Biochemist: The target is the ComK protein from Anaerococcus: MDKVVAILPTIIKGVGIGCEVYTNKKVFVDRRSCEVFLKHMACERSISVKLMHKNIREILKVSRNLPYCIDAFNVFFPFKINQTENDDFRRGFVNCYYVRDIKNSTIILKNGMTLSSLNRDRALKNNFNNASKIMYMKFARDMAKMRRSMDFIDEIAL

The starting binder is an antibody Fv: VH: QVQLQQSGPELVKPGASVKMSCKASGYNIEYYNLGWVKQRTGQGLEWIGEIFPLSDTIYYNEKFKDKATLTADKSSNTAYMQLSSLTSEDSAVYFCAREISVNGYAFDYWGQGTTVTVSS VL: DIELTQSPASLSASVGETVTITCRASGNIGSYLAWYQQKQGKSPQLLVYKASTLADGVPSRFSGSGSGTQYSLKINSLQPEDFGSYYCQHKLYGRPLTFGGGTKLEIK

The predicted pose of the binder on its target:
Amino acid sequence: MDKVVAILPTIIKGVGIGCEVYTNKKVFVDRRSCEVFLKHMACERSISVKLMHKNIREILKVSRNLPYCIDAFNVFFPFKINQTENDDFRRGFVNCYYVRDIKNSTIILKNGMTLSSLNRDRALKNNFNNASKIMYMKFARDMAKMRRSMDFIDEIAL
Amino acid sequence: QVQLQQSGPELVKPGASVKMSCKASGYNIEYYNLGWVKQRTGQGLEWIGEIFPLSDTIYYNEKFKDKATLTADKSSNTAYMQLSSLTSEDSAVYFCAREISVNGYAFDYWGQGTTVTVSS
Amino acid sequence: DIELTQSPASLSASVGETVTITCRASGNIGSYLAWYQQKQGKSPQLLVYKASTLADGVPSRFSGSGSGTQYSLKINSLQPEDFGSYYCQHKLYGRPLTFGGGTKLEIK
Repeated sequence: MDKVVAILPTIIKGVGIGCEVYTNKKVFVDRRSCEVFLKHMACERSISVKLMHKNIREILKVSRNLPYCIDAFNVFFPFKINQTENDDFRRGFVNCYYVRDIKNSTIILKNGMTLSSLNRDRALKNNFNNASKIMYMKFARDMAKMRRSMDFIDEIAL
Repeated sequence: QVQLQQSGPELVKPGASVKMSCKASGYNIEYYNLGWVKQRTGQGLEWIGEIFPLSDTIYYNEKFKDKATLTADKSSNTAYMQLSSLTSEDSAVYFCAREISVNGYAFDYWGQGTTVTVSS
Repeated sequence: DIELTQSPASLSASVGETVTITCRASGNIGSYLAWYQQKQGKSPQLLVYKASTLADGVPSRFSGSGSGTQYSLKINSLQPEDFGSYYCQHKLYGRPLTFGGGTKLEIK
């Protein structure tokens, strides 16, 4: 699957609120809302979103704007796009790995793509920093597991 | 620095077609919506449509759906608009303009405009 | 579709005066409103986007405000280079891009 960069809410005529999924190669529309699409990505990897968010709450000590951690290079944070009471249309999600900079309420991505937000820079940077912490911790945990597996293999070979 | 350089003026006869270009420099057109805007002499701005070259997604203003055709060539960093079946009502200046972000919905850089004159 | 109504359609003012141009939307546009300046014979130039964010290089005498359906562009202490036409503009997902009818600002 192409690497997902951003997931933005959209209205699909005759269906309701879905999402536009931006990858490094293409854009496609999905009939699921942004968060249902993210849950699907997690479910494909046998990840419970309920447990994921419980653990992230404990790690970050925050209760709102929680990132979605699909894997070490697919950690998504929310940002406000639309002024609306409908939660499914209000927020988009961006892969923190691809963020180069945040300024003027705009997320600038490494490939040159940019995303506009109704959040101020402080809120965007806070969400980005929280997602980055989770990304680093996931990467470090994955490397530690790999090291333990290699140590076991070496022990057996002796 | 971002620049949009449009092709030169066109003098054409009614019923003909014209294709104009918009060459971008300083950024990759693949990742930005590029809009096209019409302005008749002494009149306001009309949005014709836009193209997102990454996915070749095109949205037209219903008024221009049968008049304009938008394309892009990612390898030359150039967008194009073709106007067909020209009439005197098509005499105008045509601008290309880059949207500030994929969801920014404002034009931060504009081409200099291409003047089309349809004469009988 | 959203309709944008600018007022006034034309305005005469002197250098040093402060002017305000308004843009009213037919429905809530969520602060996704932009303002452009167009000098005669030139391309439009972005002044303000997201209702109140000043574009790079735009003098601080320009400011945008508003929410919901009512938006304004204010120009403090007019300079000779500020005369020309001003347009508001809106776009959002699933909506056509629309421009206001314009406001011509002339030297008194």

Where do they meet?

Structural biologist: Mainly on target strands, where CDR-H3 lies against L8, Y22 and M113 to S116, and CDR-L3 reaches E20. Numbering is sequential along each chain; binder residues are marked VH or VL, and unmarked ones are the target's. Every structure and binding effect here is computed, not measured.

Biochemist: The first trial is VH S101T/N103K, in CDR-H3. The serine rests on T114 and L115, the asparagine on L8, and both hydrogen-bond to S116. What outcome would you anticipate?

Structural biologist: A large predicted decline, with no reliable placement of the binder, so both are dropped. Added branching or a long, charged side chain may disrupt the bonds to S116, but neither replacement can be blamed alone.

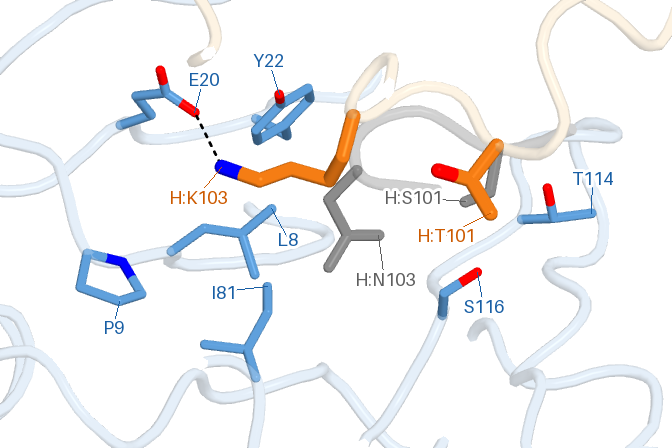
VH S101T/N103K near target L8, T114 and S116, with old side chains gray, new ones orange and target residues blue. The close-ups each come from a single predicted structure, whose polar contacts are dashed; a bond that most other predictions lack is treated as absent in the text.

Biochemist: In CDR-H2, VH L54 only grazes N24, K25 and M113. With L54M, is predicted binding up, down or flat?

Structural biologist: Up. Methionine settles against M113, probably because its flexible, unbranched chain reaches a surface that leucine only skims. This becomes the working design.

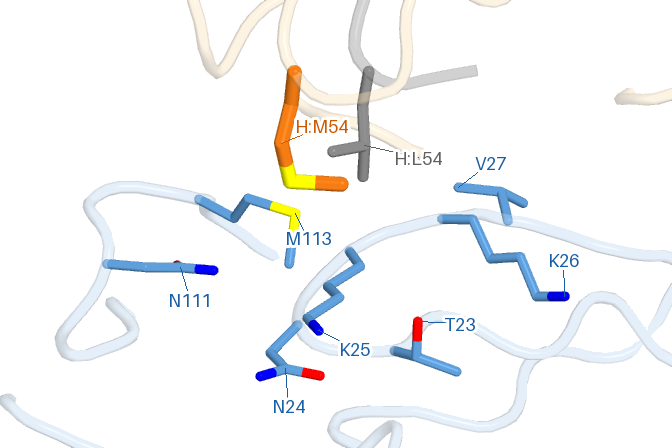
VH L54M near target N24, K25 and M113.

Biochemist: VL Y93, in CDR-L3, lies against E20, V27 and V29. Is Y93K predicted to be favourable?

Structural biologist: Neutral, and it isn't kept. Lysine forms a salt bridge with E20 but leaves both valines, and VH Y105 loses its hydrogen bond to E20. The gains and losses plausibly cancel.

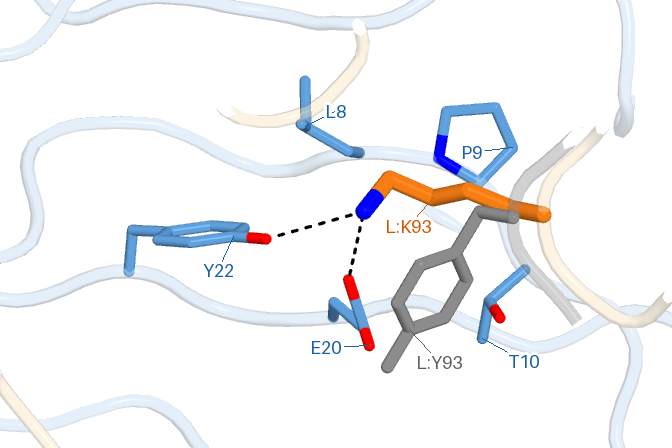
VL Y93K near target T10 and E20, with the old binder overlaid on the new pose.

Biochemist: VL K50, in CDR-L2, brushes I81 and S116. Is the binder expected to bind better with K50T?

Structural biologist: No, about the same, so lysine stays. Threonine just skims I81; apparently neither residue contributes much here.

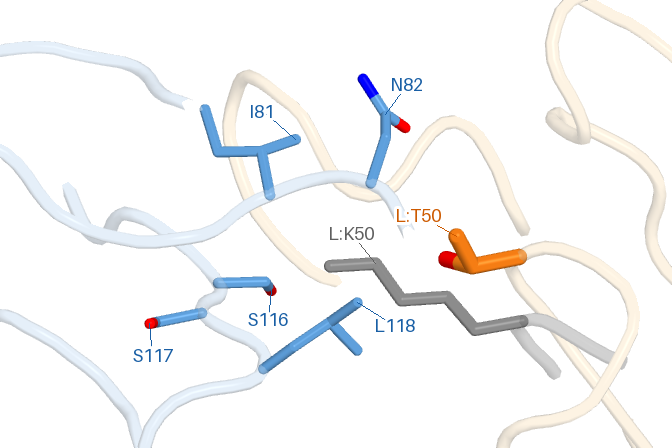
VL K50T near target I81 and S116.

Biochemist: VH V102, in CDR-H3, sits against Y22 and M113 and shares a backbone hydrogen bond with T114. Does V102F undermine what the working design does well?

Structural biologist: Yes, severely, in the prediction, so valine stays. The ring meets L8, M113 and L115 and the backbone bond survives, but it leaves Y22, and VH N103 comes off L8. It is probably too bulky for this spot.

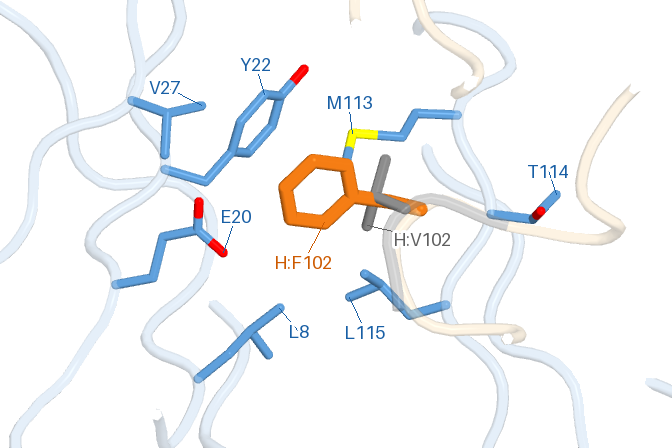
VH V102F among target L8, Y22, M113 and L115.

Biochemist: And if that valine against Y22 and M113 is replaced by methionine, VH V102M, what would you anticipate?

Structural biologist: A predicted decline, milder than with phenylalanine, and it is dropped. Methionine keeps valine's contacts, adding L115 and a hydrogen bond to Y22, so contacts alone don't explain it. A compact, branched residue may simply hold this stretch in shape better.

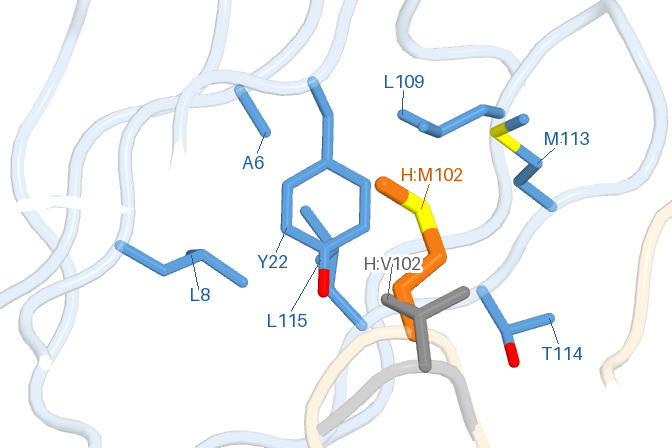
VH V102M near target Y22, M113 and L115.

Biochemist: VH Y31, in CDR-H1, covers N111, G112 and M113 and hydrogen-bonds to the N111 backbone. VH M54 also touches M113. Is predicted binding up, down or flat with Y31T/M54D?

Structural biologist: Far down, with no dependable pose, and neither is kept. Losing the ring and putting a charge near the nonpolar M113 could each be costly; this trial can't separate them.

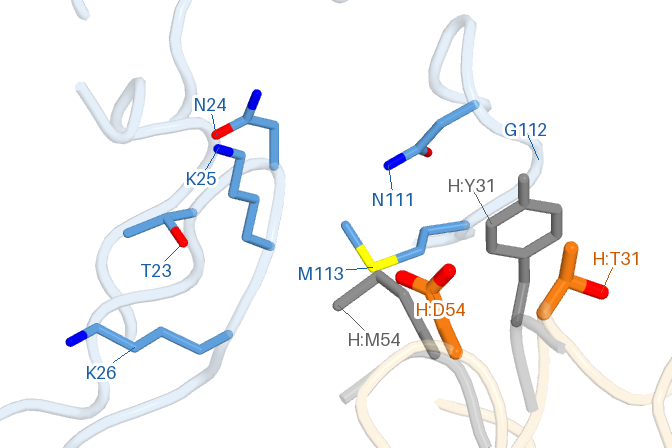
VH Y31T/M54D near target N111, G112 and M113, with the variant overlaid on the earlier design's pose.

Biochemist: VL R95, in CDR-L3, makes only glancing contact with I11. Would R95H count as favourable?

Structural biologist: No, it is predicted to be unfavourable, so arginine stays. Histidine finds no lasting contact and the binder shifts, gaining some contacts but losing the hydrogen bonds from VH Y105 to E20 and VL Y32 to N82. Arginine may help set the binder's orientation, though its light contact hardly explains that.

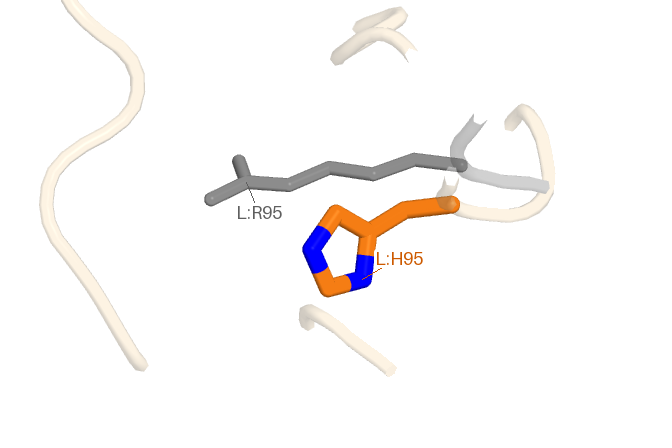
VL R95H, with the old binder overlaid on the new pose and no target residue near enough to draw.

Biochemist: VL G30, in CDR-L1, just approaches N82 and the helix residue F89. Does G30V give better predicted binding?

Structural biologist: No, about the same, and glycine stays. Valine reaches F89, while VL Y93 slips off V27. The small nonpolar gain may be too little to matter.

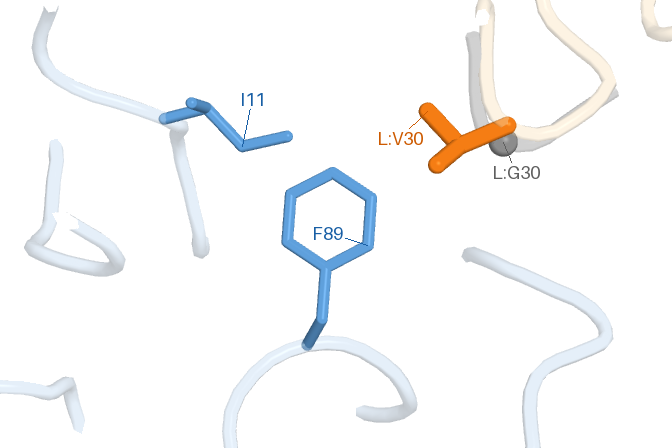
VL G30V near target I11 and F89.

Biochemist: Next is VH I100L with VL Y93L. The isoleucine, in CDR-H3, grazes T114, and the tyrosine lies on E20, V27 and V29. Does the pair undermine the working design?

Structural biologist: No, it is predicted to build on it, and both are carried forward. VH L100 still only grazes T114. VL L93 nestles against L8, T10 and E20, with backbone hydrogen bonds to T10 and I11. VH F52 gains Y22 and VH V102 gains L115, though hydrogen bonds to E20 and N82 go. Leucine may let CDR-L3 lie closer to the strand, but this trial alone can't assign credit.

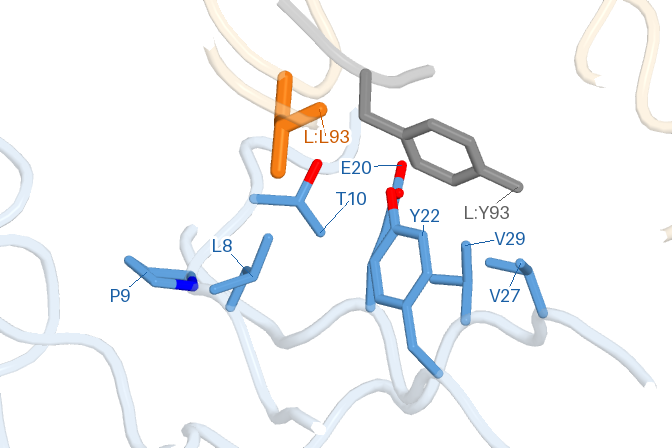
VL Y93L near target L8, T10 and E20.

Biochemist: Suppose VL L93, now against L8, T10 and E20, returns to tyrosine while VH L100 stays. What do you anticipate for L93Y?

Structural biologist: A predicted decline, so leucine remains. Tyrosine goes back to V27 and V29, and hydrogen bonds to E20 and N82 return, but its backbone bonds to T10 and I11 vanish. This isolates a benefit of VL L93, likely its fit along that strand. Whether VH L100 helps is unresolved.

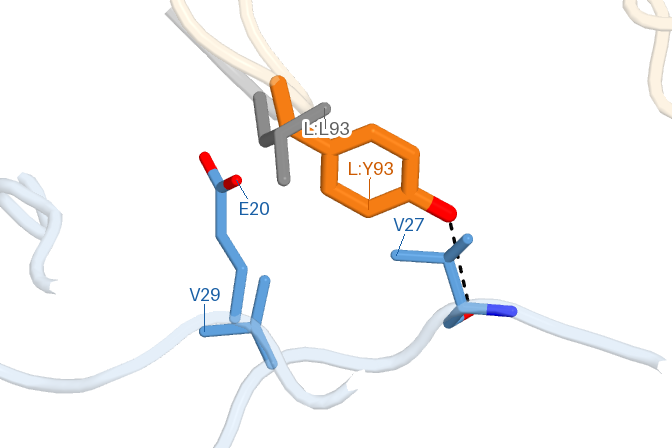
VL L93Y near target E20, V27 and V29, with the old binder overlaid on the new pose.

Biochemist: VL L93G removes that same side chain from L8, T10 and E20. Up, down or flat?

Structural biologist: Down, by prediction, and it is dropped. Glycine scarcely reaches T10 and E20, and the backbone bonds disappear too. Removing tyrosine's bulk is apparently not enough: leucine's own packing seems to anchor the loop.

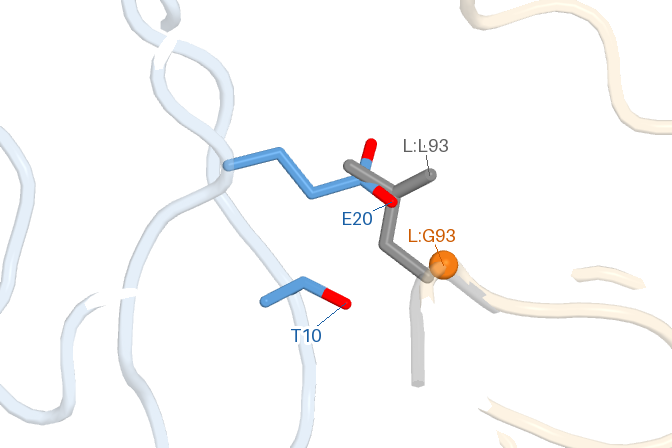
VL L93G near target T10 and E20.

Biochemist: In the working design, VL G30 only brushes Q83. Is G30Y predicted to be favourable?

Structural biologist: Yes, favourable, and it joins the working design. The ring lies against T84 and F89, and VH Y59 gains a hydrogen bond to E20, although VL Y32 loses its packing on I81. A broad aromatic side chain probably spans this loop and helix as valine cannot.

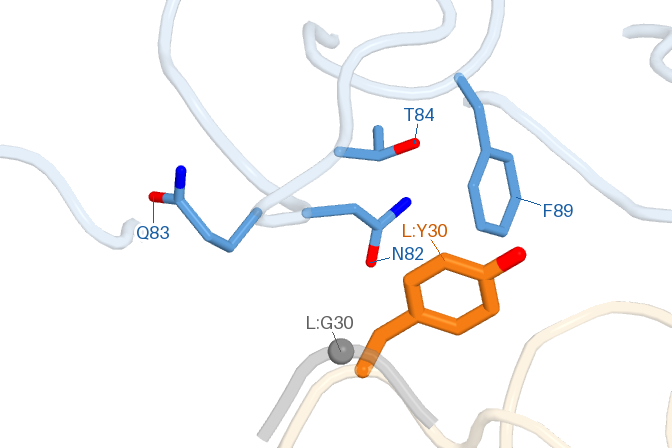
VL G30Y near target Q83, T84 and F89.

Biochemist: VH Y31 covers N111, G112 and M113, and VH M54 now rests on K25 and K26. Is binding expected to be better with Y31S/M54L?

Structural biologist: No, worse, so neither is kept. Serine still meets G112 and M113 and hydrogen-bonds to the N111 backbone, while leucine only skims its neighbours. The VH Y59 bond to E20 and the VL Y30 contact with T84 also go. Looser packing is a likely reason, consistent with methionine's earlier advantage, but serine's share is unknown.

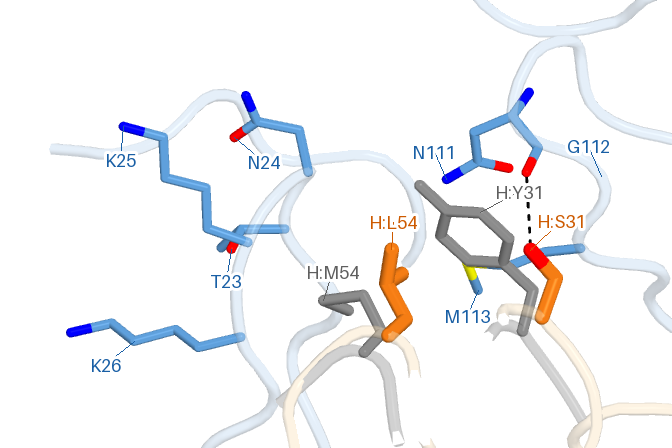
VH Y31S/M54L near target K25, K26, N111 and M113.

Biochemist: Which design is best overall?

Structural biologist: The one carrying VH L54M/I100L and VL G30Y/Y93L, predicted to bind far better than the start, with a confidently modelled interface: VH: QVQLQQSGPELVKPGASVKMSCKASGYNIEYYNLGWVKQRTGQGLEWIGEIFPMSDTIYYNEKFKDKATLTADKSSNTAYMQLSSLTSEDSAVYFCARELSVNGYAFDYWGQGTTVTVSS VL: DIELTQSPASLSASVGETVTITCRASGNIYSYLAWYQQKQGKSPQLLVYKASTLADGVPSRFSGSGSGTQYSLKINSLQPEDFGSYYCQHKLLGRPLTFGGGTKLEIK

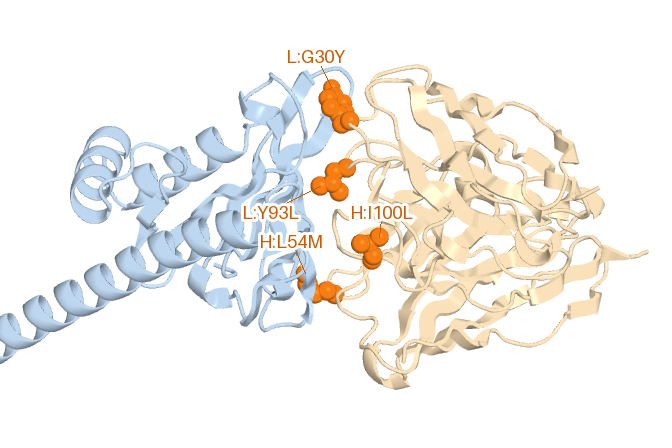
The whole final complex, with the target pale blue, the binder pale orange and side chains that differ from the start as orange spheres.

Biochemist: So what does this target want from a binder?

Structural biologist: The predictions favour backbone hydrogen bonds to two strands, each supported by a modest nonpolar side chain: VH V102 bonding to T114 beside Y22, M113 and L115, and VL L93 bonding to T10 and I11 beside L8. Around these, they favour a flexible methionine at VH 54 by K25 and K26, an aromatic ring at VL 30 on T84 and F89, and keeping VL R95 by I11.

They also support retaining the small polar VH S101 and N103 at S116, and VH Y31 over N111 to M113, though these change only in paired replacements. They argue against larger residues at VH 102, tyrosine or glycine at VL 93, and histidine at VL 95. An added salt bridge or extra contacts need not improve predicted binding; the fit seems to matter more.